An exposed leucine on a short helix lay at the centre of this site on a phage tail protein, with acidic side chains scattered around it. All structures and binding outcomes described here were computed, and none was measured.

Target sequence: MRLQLENAKDKLDLDSVLMTGRGIQVTAGVTGFGLPPIQTRWTERAGDGAVFRSRRARPRDIDLPLTIVGRNRADLQALFSRLASMLAGPCRLRTIEDDGSSWWTTVHWVGGGQYAHGIDTHGPDDNEVDIVITVRAPDPYWTAEKASQKILGGAA

Starting minibinder, 68 residues: SVRPLRAALQFLQDPEDNRRFLRFVRRFHRRGETDPMRFVRDFLRDRDRRKGLSRRVYRLGGFTFDLN

Here is the predicted structure of the unmutated complex.
């Protein structure tokens, strides 16, 4: 499974170090996939137990551990600026399976992306950095790339 | 295909192993290597030696890495 961030102007492949030896790379430890987060309501009984009242899905928080590898320090700074531009507004987080099928959700950057210079920077000219960003999907469900096409399958 | 490399990266949760693996991948590209399965086996063999581990087979992301 590969990850991408995309908006109308740009697409960041979060697999670029594996593919080319340079760029933005998601590393191990992505969290927030699977069943949506839920909130439940209960009413206490006069005796033991409680009455289940409701369940609702909550926004999904996803942690993305990233390593950014530039050819040099200036290239790292340019890659970081490109990431910052993507995170400045809403974007799509896309998952791409090995069979080419993909799923996306709209996310907003809500935290992370800070790093300690010297500790989180690496490489011969500080051309690598490790960060973790947190993005929040207001809709905790994924959209299949072909969901509308499958619903409208006869239209194709 | 870099799919074997991705499978290994997703397995390696220790930050030091992650950094070492990504540097290893950079060498893979600079050298024009074409065998990612061998490259992953070599990395895992070296890592396991450094950590005192004796695991022979890794099954990661639909790939089998036999270190024998």

That leucine, target Leu18, was surrounded by binder Val2, Arg6 and Leu9 of helix 1, and Val25 of helix 2. Each round made substitutions in the template, the best binder so far.

## Round 1: positions 6 and 23

The calculation strongly disfavored p.Arg6Val/p.Arg23Lys. Valine still touched target Leu18 but lost arginine's salt bridge to Asp15, and lysine failed to keep the bridge to target Glu128. Binder Arg3 also lost its hydrogen bond to the target Asp98 backbone. Either substitution could have been responsible.

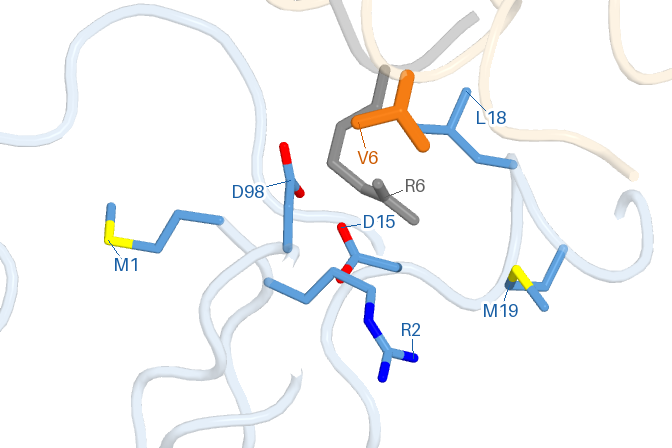
The p.Arg6Val site near target Asp15 and Leu18, with the old side chain gray, the new one orange and target residues blue. These views use one predicted model apiece and draw its polar contacts as dashes; the discussion ignores those that don't recur across predictions.

## Round 2: position 25

With p.Val25Phe, the modelled interface deteriorated. Both side chains rested against target Leu18, but binder His29, a turn away, lost its hydrogen bond to that residue's backbone and its contacts with target Met19 and Gly21. The larger ring may have nudged the helix away.

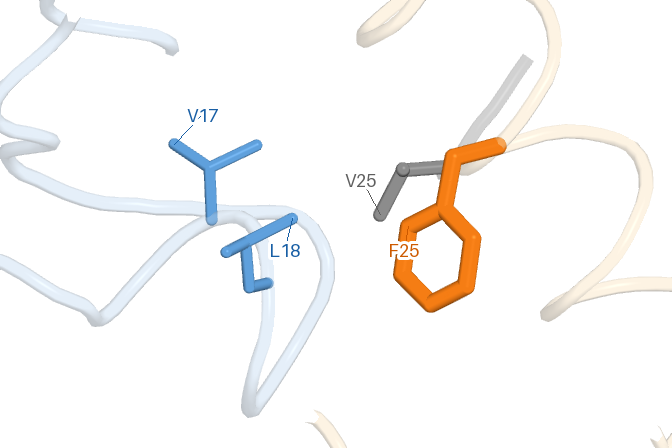
The p.Val25Phe site beside target Val17 and Leu18.

## Round 3: positions 5, 18, 25 and 26

The combination p.Leu5Val/p.Asn18Ala/p.Val25Ala/p.Arg26Glu came out far behind in the prediction. Binder Ala25 only grazed target Leu18, while Glu26 lost arginine's packing against target Val69 and its bridge to Glu128. Repulsion between the glutamates plausibly contributed, although no substitution was isolated.

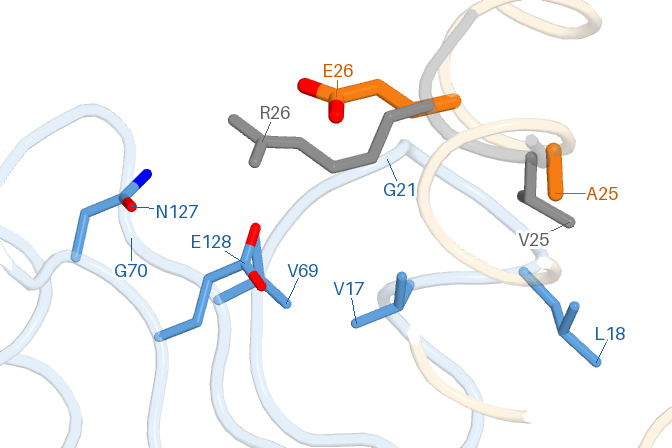
Substitutions p.Val25Ala/p.Arg26Glu with target Leu18, Val69 and Glu128.

## Round 4: position 15

The substitution p.Pro15Lys was predicted to boost binding and entered the template. Proline had made no lasting target contact, and lysine merely brushed target Asp130. So faint a contact explained little, though a positive charge near an acidic surface may have helped.

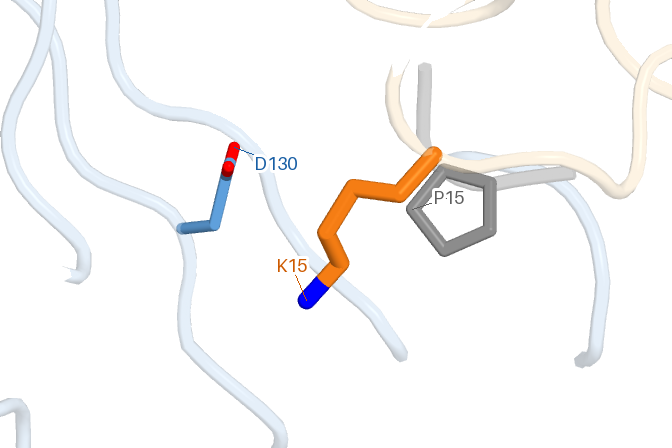
The p.Pro15Lys site near target Asp130.

## Round 5: positions 6, 10, 13 and 19

Predicted binding diminished sharply with p.Arg6Leu/p.Gln10Glu/p.Gln13Met/p.Arg19Tyr, and the binder could not be placed reliably. The replaced arginines had paired with target Asp15 and Asp130, so removing a charged anchor from each helix was one possible cause.

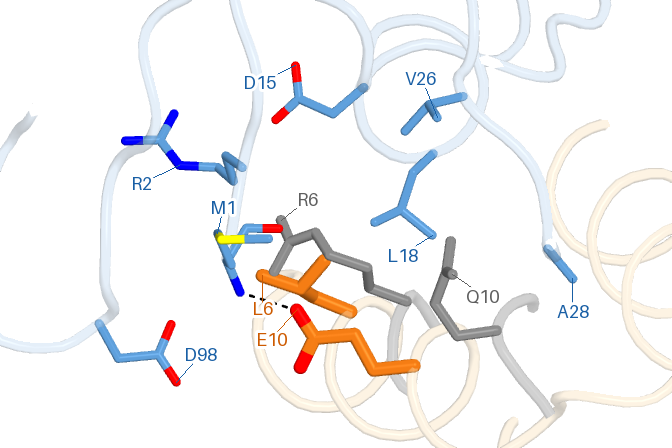
Substitutions p.Arg6Leu/p.Gln10Glu with target Asp15, Leu18 and Ala28.

## Round 6: positions 21 and 22

The modelled interface deteriorated greatly with p.Phe21Met/p.Leu22Gln. Methionine lost phenylalanine's light touch on target Leu18. Glutamine preserved leucine's packing against target Val17 and Thr67, even adding a hydrogen bond to the latter. Burying a polar amide may have cost more than that bond returned, but the two effects were inseparable.

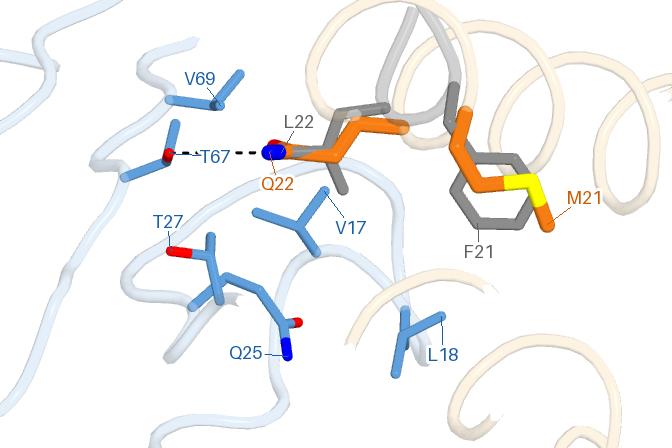
Substitutions p.Phe21Met/p.Leu22Gln with target Val17, Leu18 and Thr67.

## Round 7: positions 19 and 21

The pair p.Arg19Asn/p.Phe21Leu was disfavored by the calculation. Asparagine formed hydrogen bonds to target His122 and Asp130 but lacked arginine's packing and salt bridge, and leucine made no stable target contact. Binder Lys15 took over the bridge to target Asp130, apparently without making up the loss.

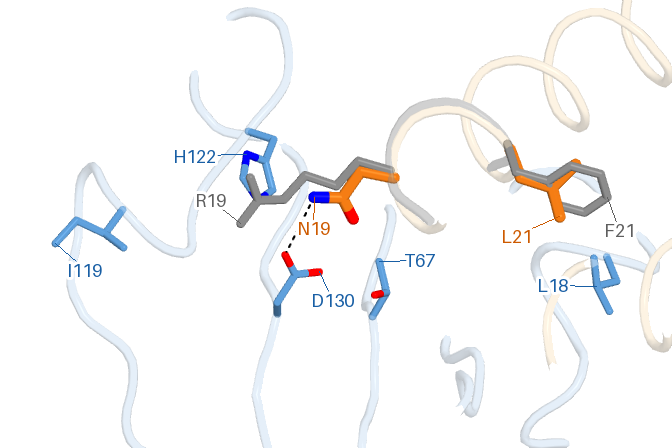
Substitutions p.Arg19Asn/p.Phe21Leu with target Leu18, His122 and Asp130.

## Round 8: position 5

On its own, p.Leu5Ser fell far behind in the prediction, leaving the binder's placement uncertain. Leucine had scarcely reached target Leu18, so contacts did not explain the result. Small, polar serine, a poor helix former, may have unsettled the binder's own fold.

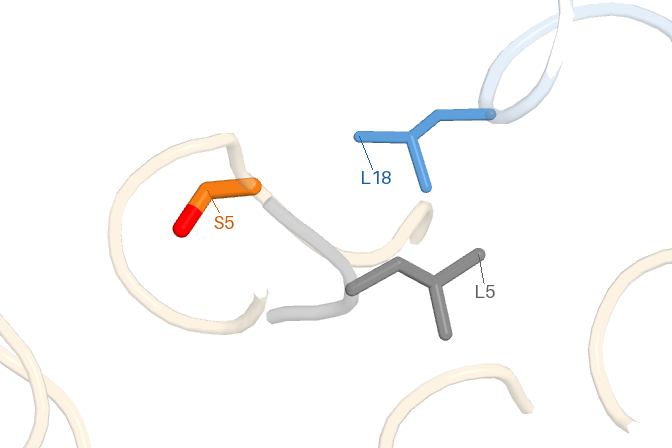
The p.Leu5Ser variant laid onto the earlier design's pose, beside target Leu18.

## Round 9: position 18

Predicted binding was essentially unchanged by p.Asn18Leu, which was not retained. Asparagine had skimmed target Thr27 and Ala28, whereas leucine found no regular partner, suggesting that those contacts mattered little.

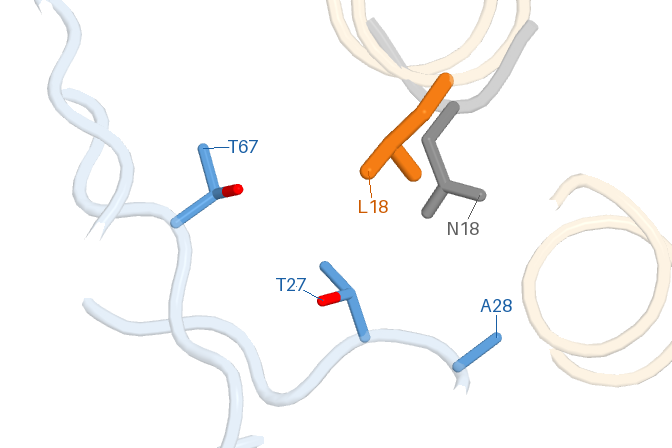
The p.Asn18Leu site near target Thr27, Ala28 and Thr67.

## Round 10: position 6

The calculation heavily disfavored p.Arg6Tyr. Tyrosine kept contact with target Leu18 and hydrogen-bonded to the Met1 backbone, but lost the Asp15 salt bridge. This lone substitution suggested that arginine's charge was valuable despite the like charge of target Arg2 nearby.

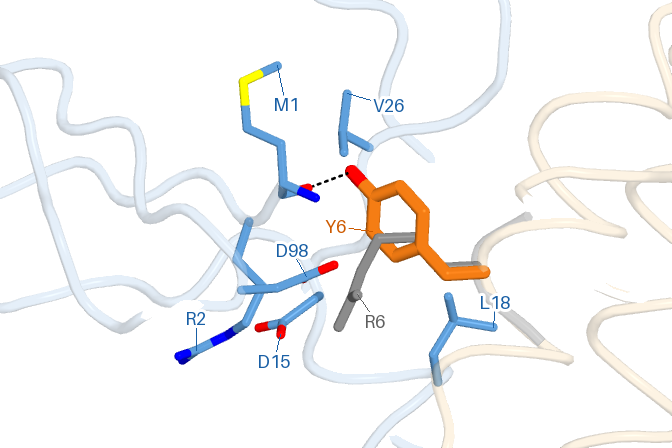
The p.Arg6Tyr site with target Met1, Arg2, Asp15 and Leu18.

## Round 11: positions 2, 5, 6 and 10

Together, p.Val2Phe/p.Leu5Trp/p.Arg6Met/p.Gln10Val were predicted to diminish binding greatly. Phenylalanine, tryptophan and methionine all lay against target Leu18, but the bridge to target Asp15 was gone again. Extra hydrophobic bulk seemed a poor replacement for it, though any of the substitutions could have contributed.

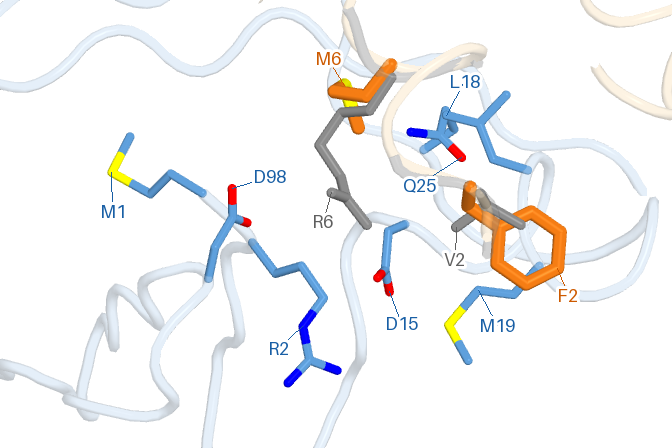
Substitutions p.Val2Phe/p.Arg6Met with target Asp15, Leu18 and Met19.

## Round 12: position 48

The prediction put p.Asp48Asn about level with the template, which stayed as it was. Neither side chain at this helix 3 position engaged the target.

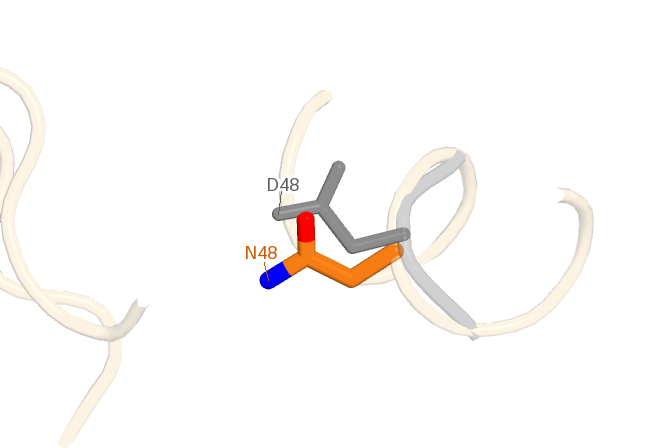
The p.Asp48Asn site, with no target residue close enough to draw.

## Round 13: position 15

The calculation was largely indifferent to p.Lys15Arg, and lysine was kept. Arginine exchanged a glancing contact with target Asp130 for a salt bridge to Asp120. Either positive side chain apparently suited this acidic region.

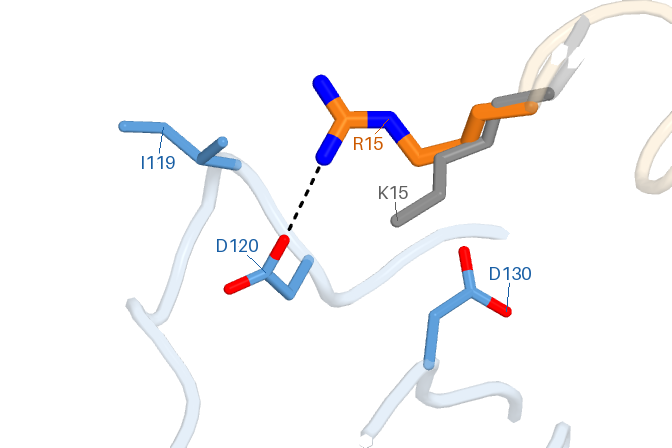
The p.Lys15Arg site with target Asp120 and Asp130.

## Round 14: positions 26 and 29

The modelled interface improved with p.Arg26Lys/p.His29Arg, and both were carried forward. Lysine preserved the contacts with target Gly21, Val69 and Glu128. Arginine kept histidine's hydrogen bond to the target Leu18 backbone and added one to that of Met19, as suits a long side chain rich in donors. Elsewhere, binder Leu5 settled against target Leu18 and binder Gln10 bonded to the target Thr27 backbone, while binder Arg23 lost its salt bridge. Neither substitution could be credited alone.

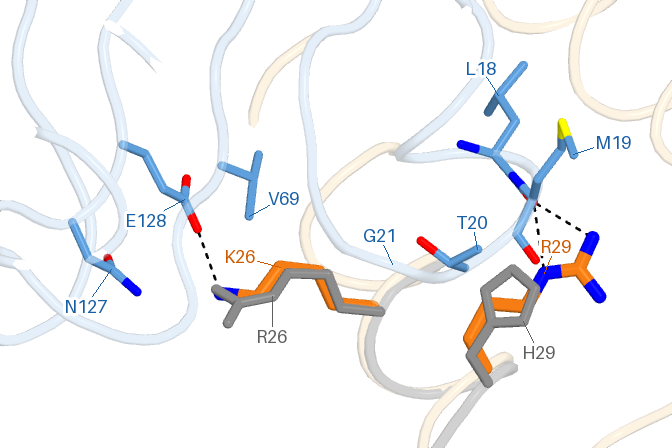
Substitutions p.Arg26Lys/p.His29Arg with target Leu18, Met19 and Glu128.

## Round 15: positions 2, 5, 26 and 29

The set p.Val2Ile/p.Leu5Gln/p.Lys26Gln/p.Arg29Val came out ahead in the prediction and became the template. Isoleucine extended valine's packing from target Leu18 and Met19 to Asp15 as well, and binder Gln5 stayed against target Leu18. Binder Gln26 held target Glu128 through a hydrogen bond instead of a salt bridge, and left Val69. Binder Val29 gave up the backbone bonds and touched only target Thr20. With so much relinquished, the contacts did not readily explain the gain.

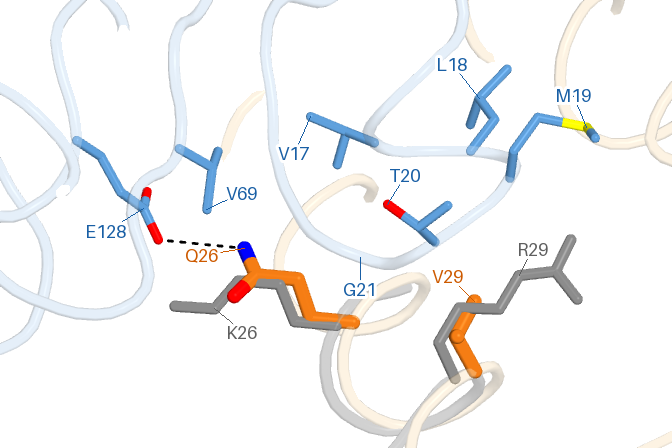
Substitutions p.Lys26Gln/p.Arg29Val with target Thr20, Gly21 and Glu128.

## Round 16: position 6

The substitution p.Arg6Gln was predicted to diminish binding. Glutamine touched target Leu18 and hydrogen-bonded to Asp15 and the Met1 backbone, but a neutral amide apparently could not replace the ion pair. Binder Lys15 also lost a bridge it had by then formed to target Asp120, and binder Asn18 its packing against target Thr27.

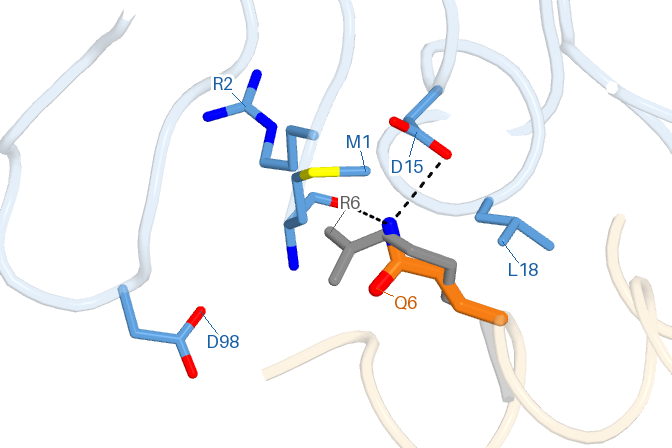
The p.Arg6Gln site with target Met1, Asp15 and Leu18.

## Round 17: position 13

With p.Gln13Met, the modelled interface deteriorated severely. This loop position went from grazing target Ala28 to lying against Ala28 and Gly29. However, binder Gln5 lost its packing against target Leu18, and binder Lys15 its bridge to target Asp120. The closer local fit may have shifted the rest of the binder.

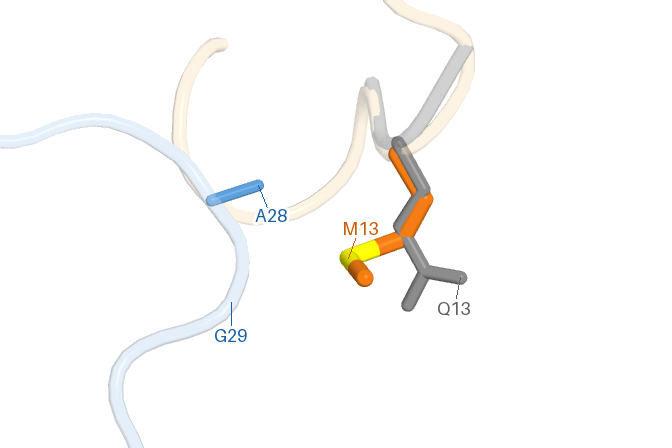
The p.Gln13Met site beside target Ala28 and Gly29.

## Round 18: positions 13 and 23

The pair p.Gln13Lys/p.Arg23Gln came out behind in the prediction. Lysine brushed target Ala28 as glutamine had, while binder Gln23 lost arginine's faint contacts with target His122, Gly123 and Glu128. Weaker attraction to that glutamate was possible, but the contacts identified no clear cause.

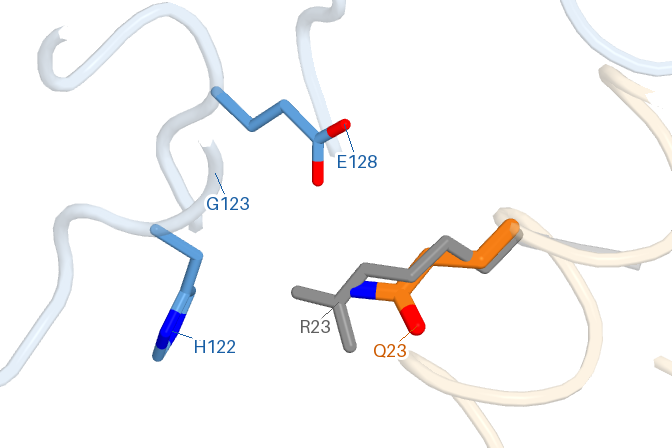
The p.Arg23Gln site near target His122, Gly123 and Glu128.

## Round 19: position 55

Predicted binding held steady with p.Arg55Ser, which was not adopted. Neither side chain in this loop made a lasting target contact, although binder Lys15 lost its bridge to target Asp120.

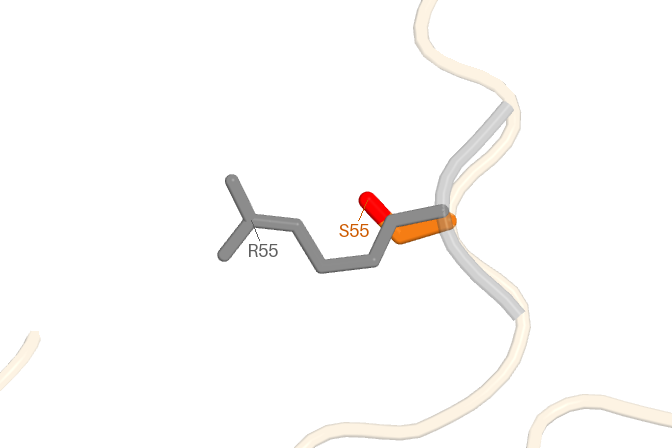
The p.Arg55Ser site, with no target residue near enough to show.

## The resulting design

The best design was the template from round 15, far ahead of the start in the prediction and with a confidently modelled interface. It carried p.Val2Ile/p.Leu5Gln/p.Pro15Lys/p.Arg26Gln/p.His29Val.

Final sequence: SIRPQRAALQFLQDKEDNRRFLRFVQRFVRRGETDPMRFVRDFLRDRDRRKGLSRRVYRLGGFTFDLN

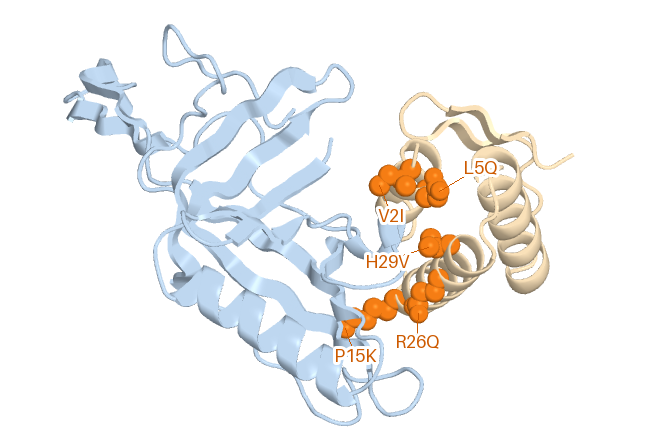
The whole final complex, with the target pale blue, the binder pale orange and side chains that differ from the start as orange spheres.

The predictions favored a compact hydrophobic patch bordered by partners for the target's acids. Binder Ile2, Leu9 and Val25 covered target Leu18, with binder Leu22 against target Thr67. The clearest preference was for binder Arg6 opposite target Asp15, since every variant lacking it fell behind. Binder Arg3 and Arg19 paired with target Asp98 and Asp130, though neither was tested alone.

On the binder, lysine or arginine suited position 15, even though its bridge to target Asp120 appeared dispensable. Position 26 accommodated hydrogen-bond donors facing target Glu128, charged or neutral, and position 29 accepted varied side chains. The predictions argued against serine at 5, methionine at 13 and phenylalanine at 25. Less certainly, because the evidence came from combined substitutions, they also disfavored a polar residue at 22, an acid at 26 and the loss of arginine at 19 or 23.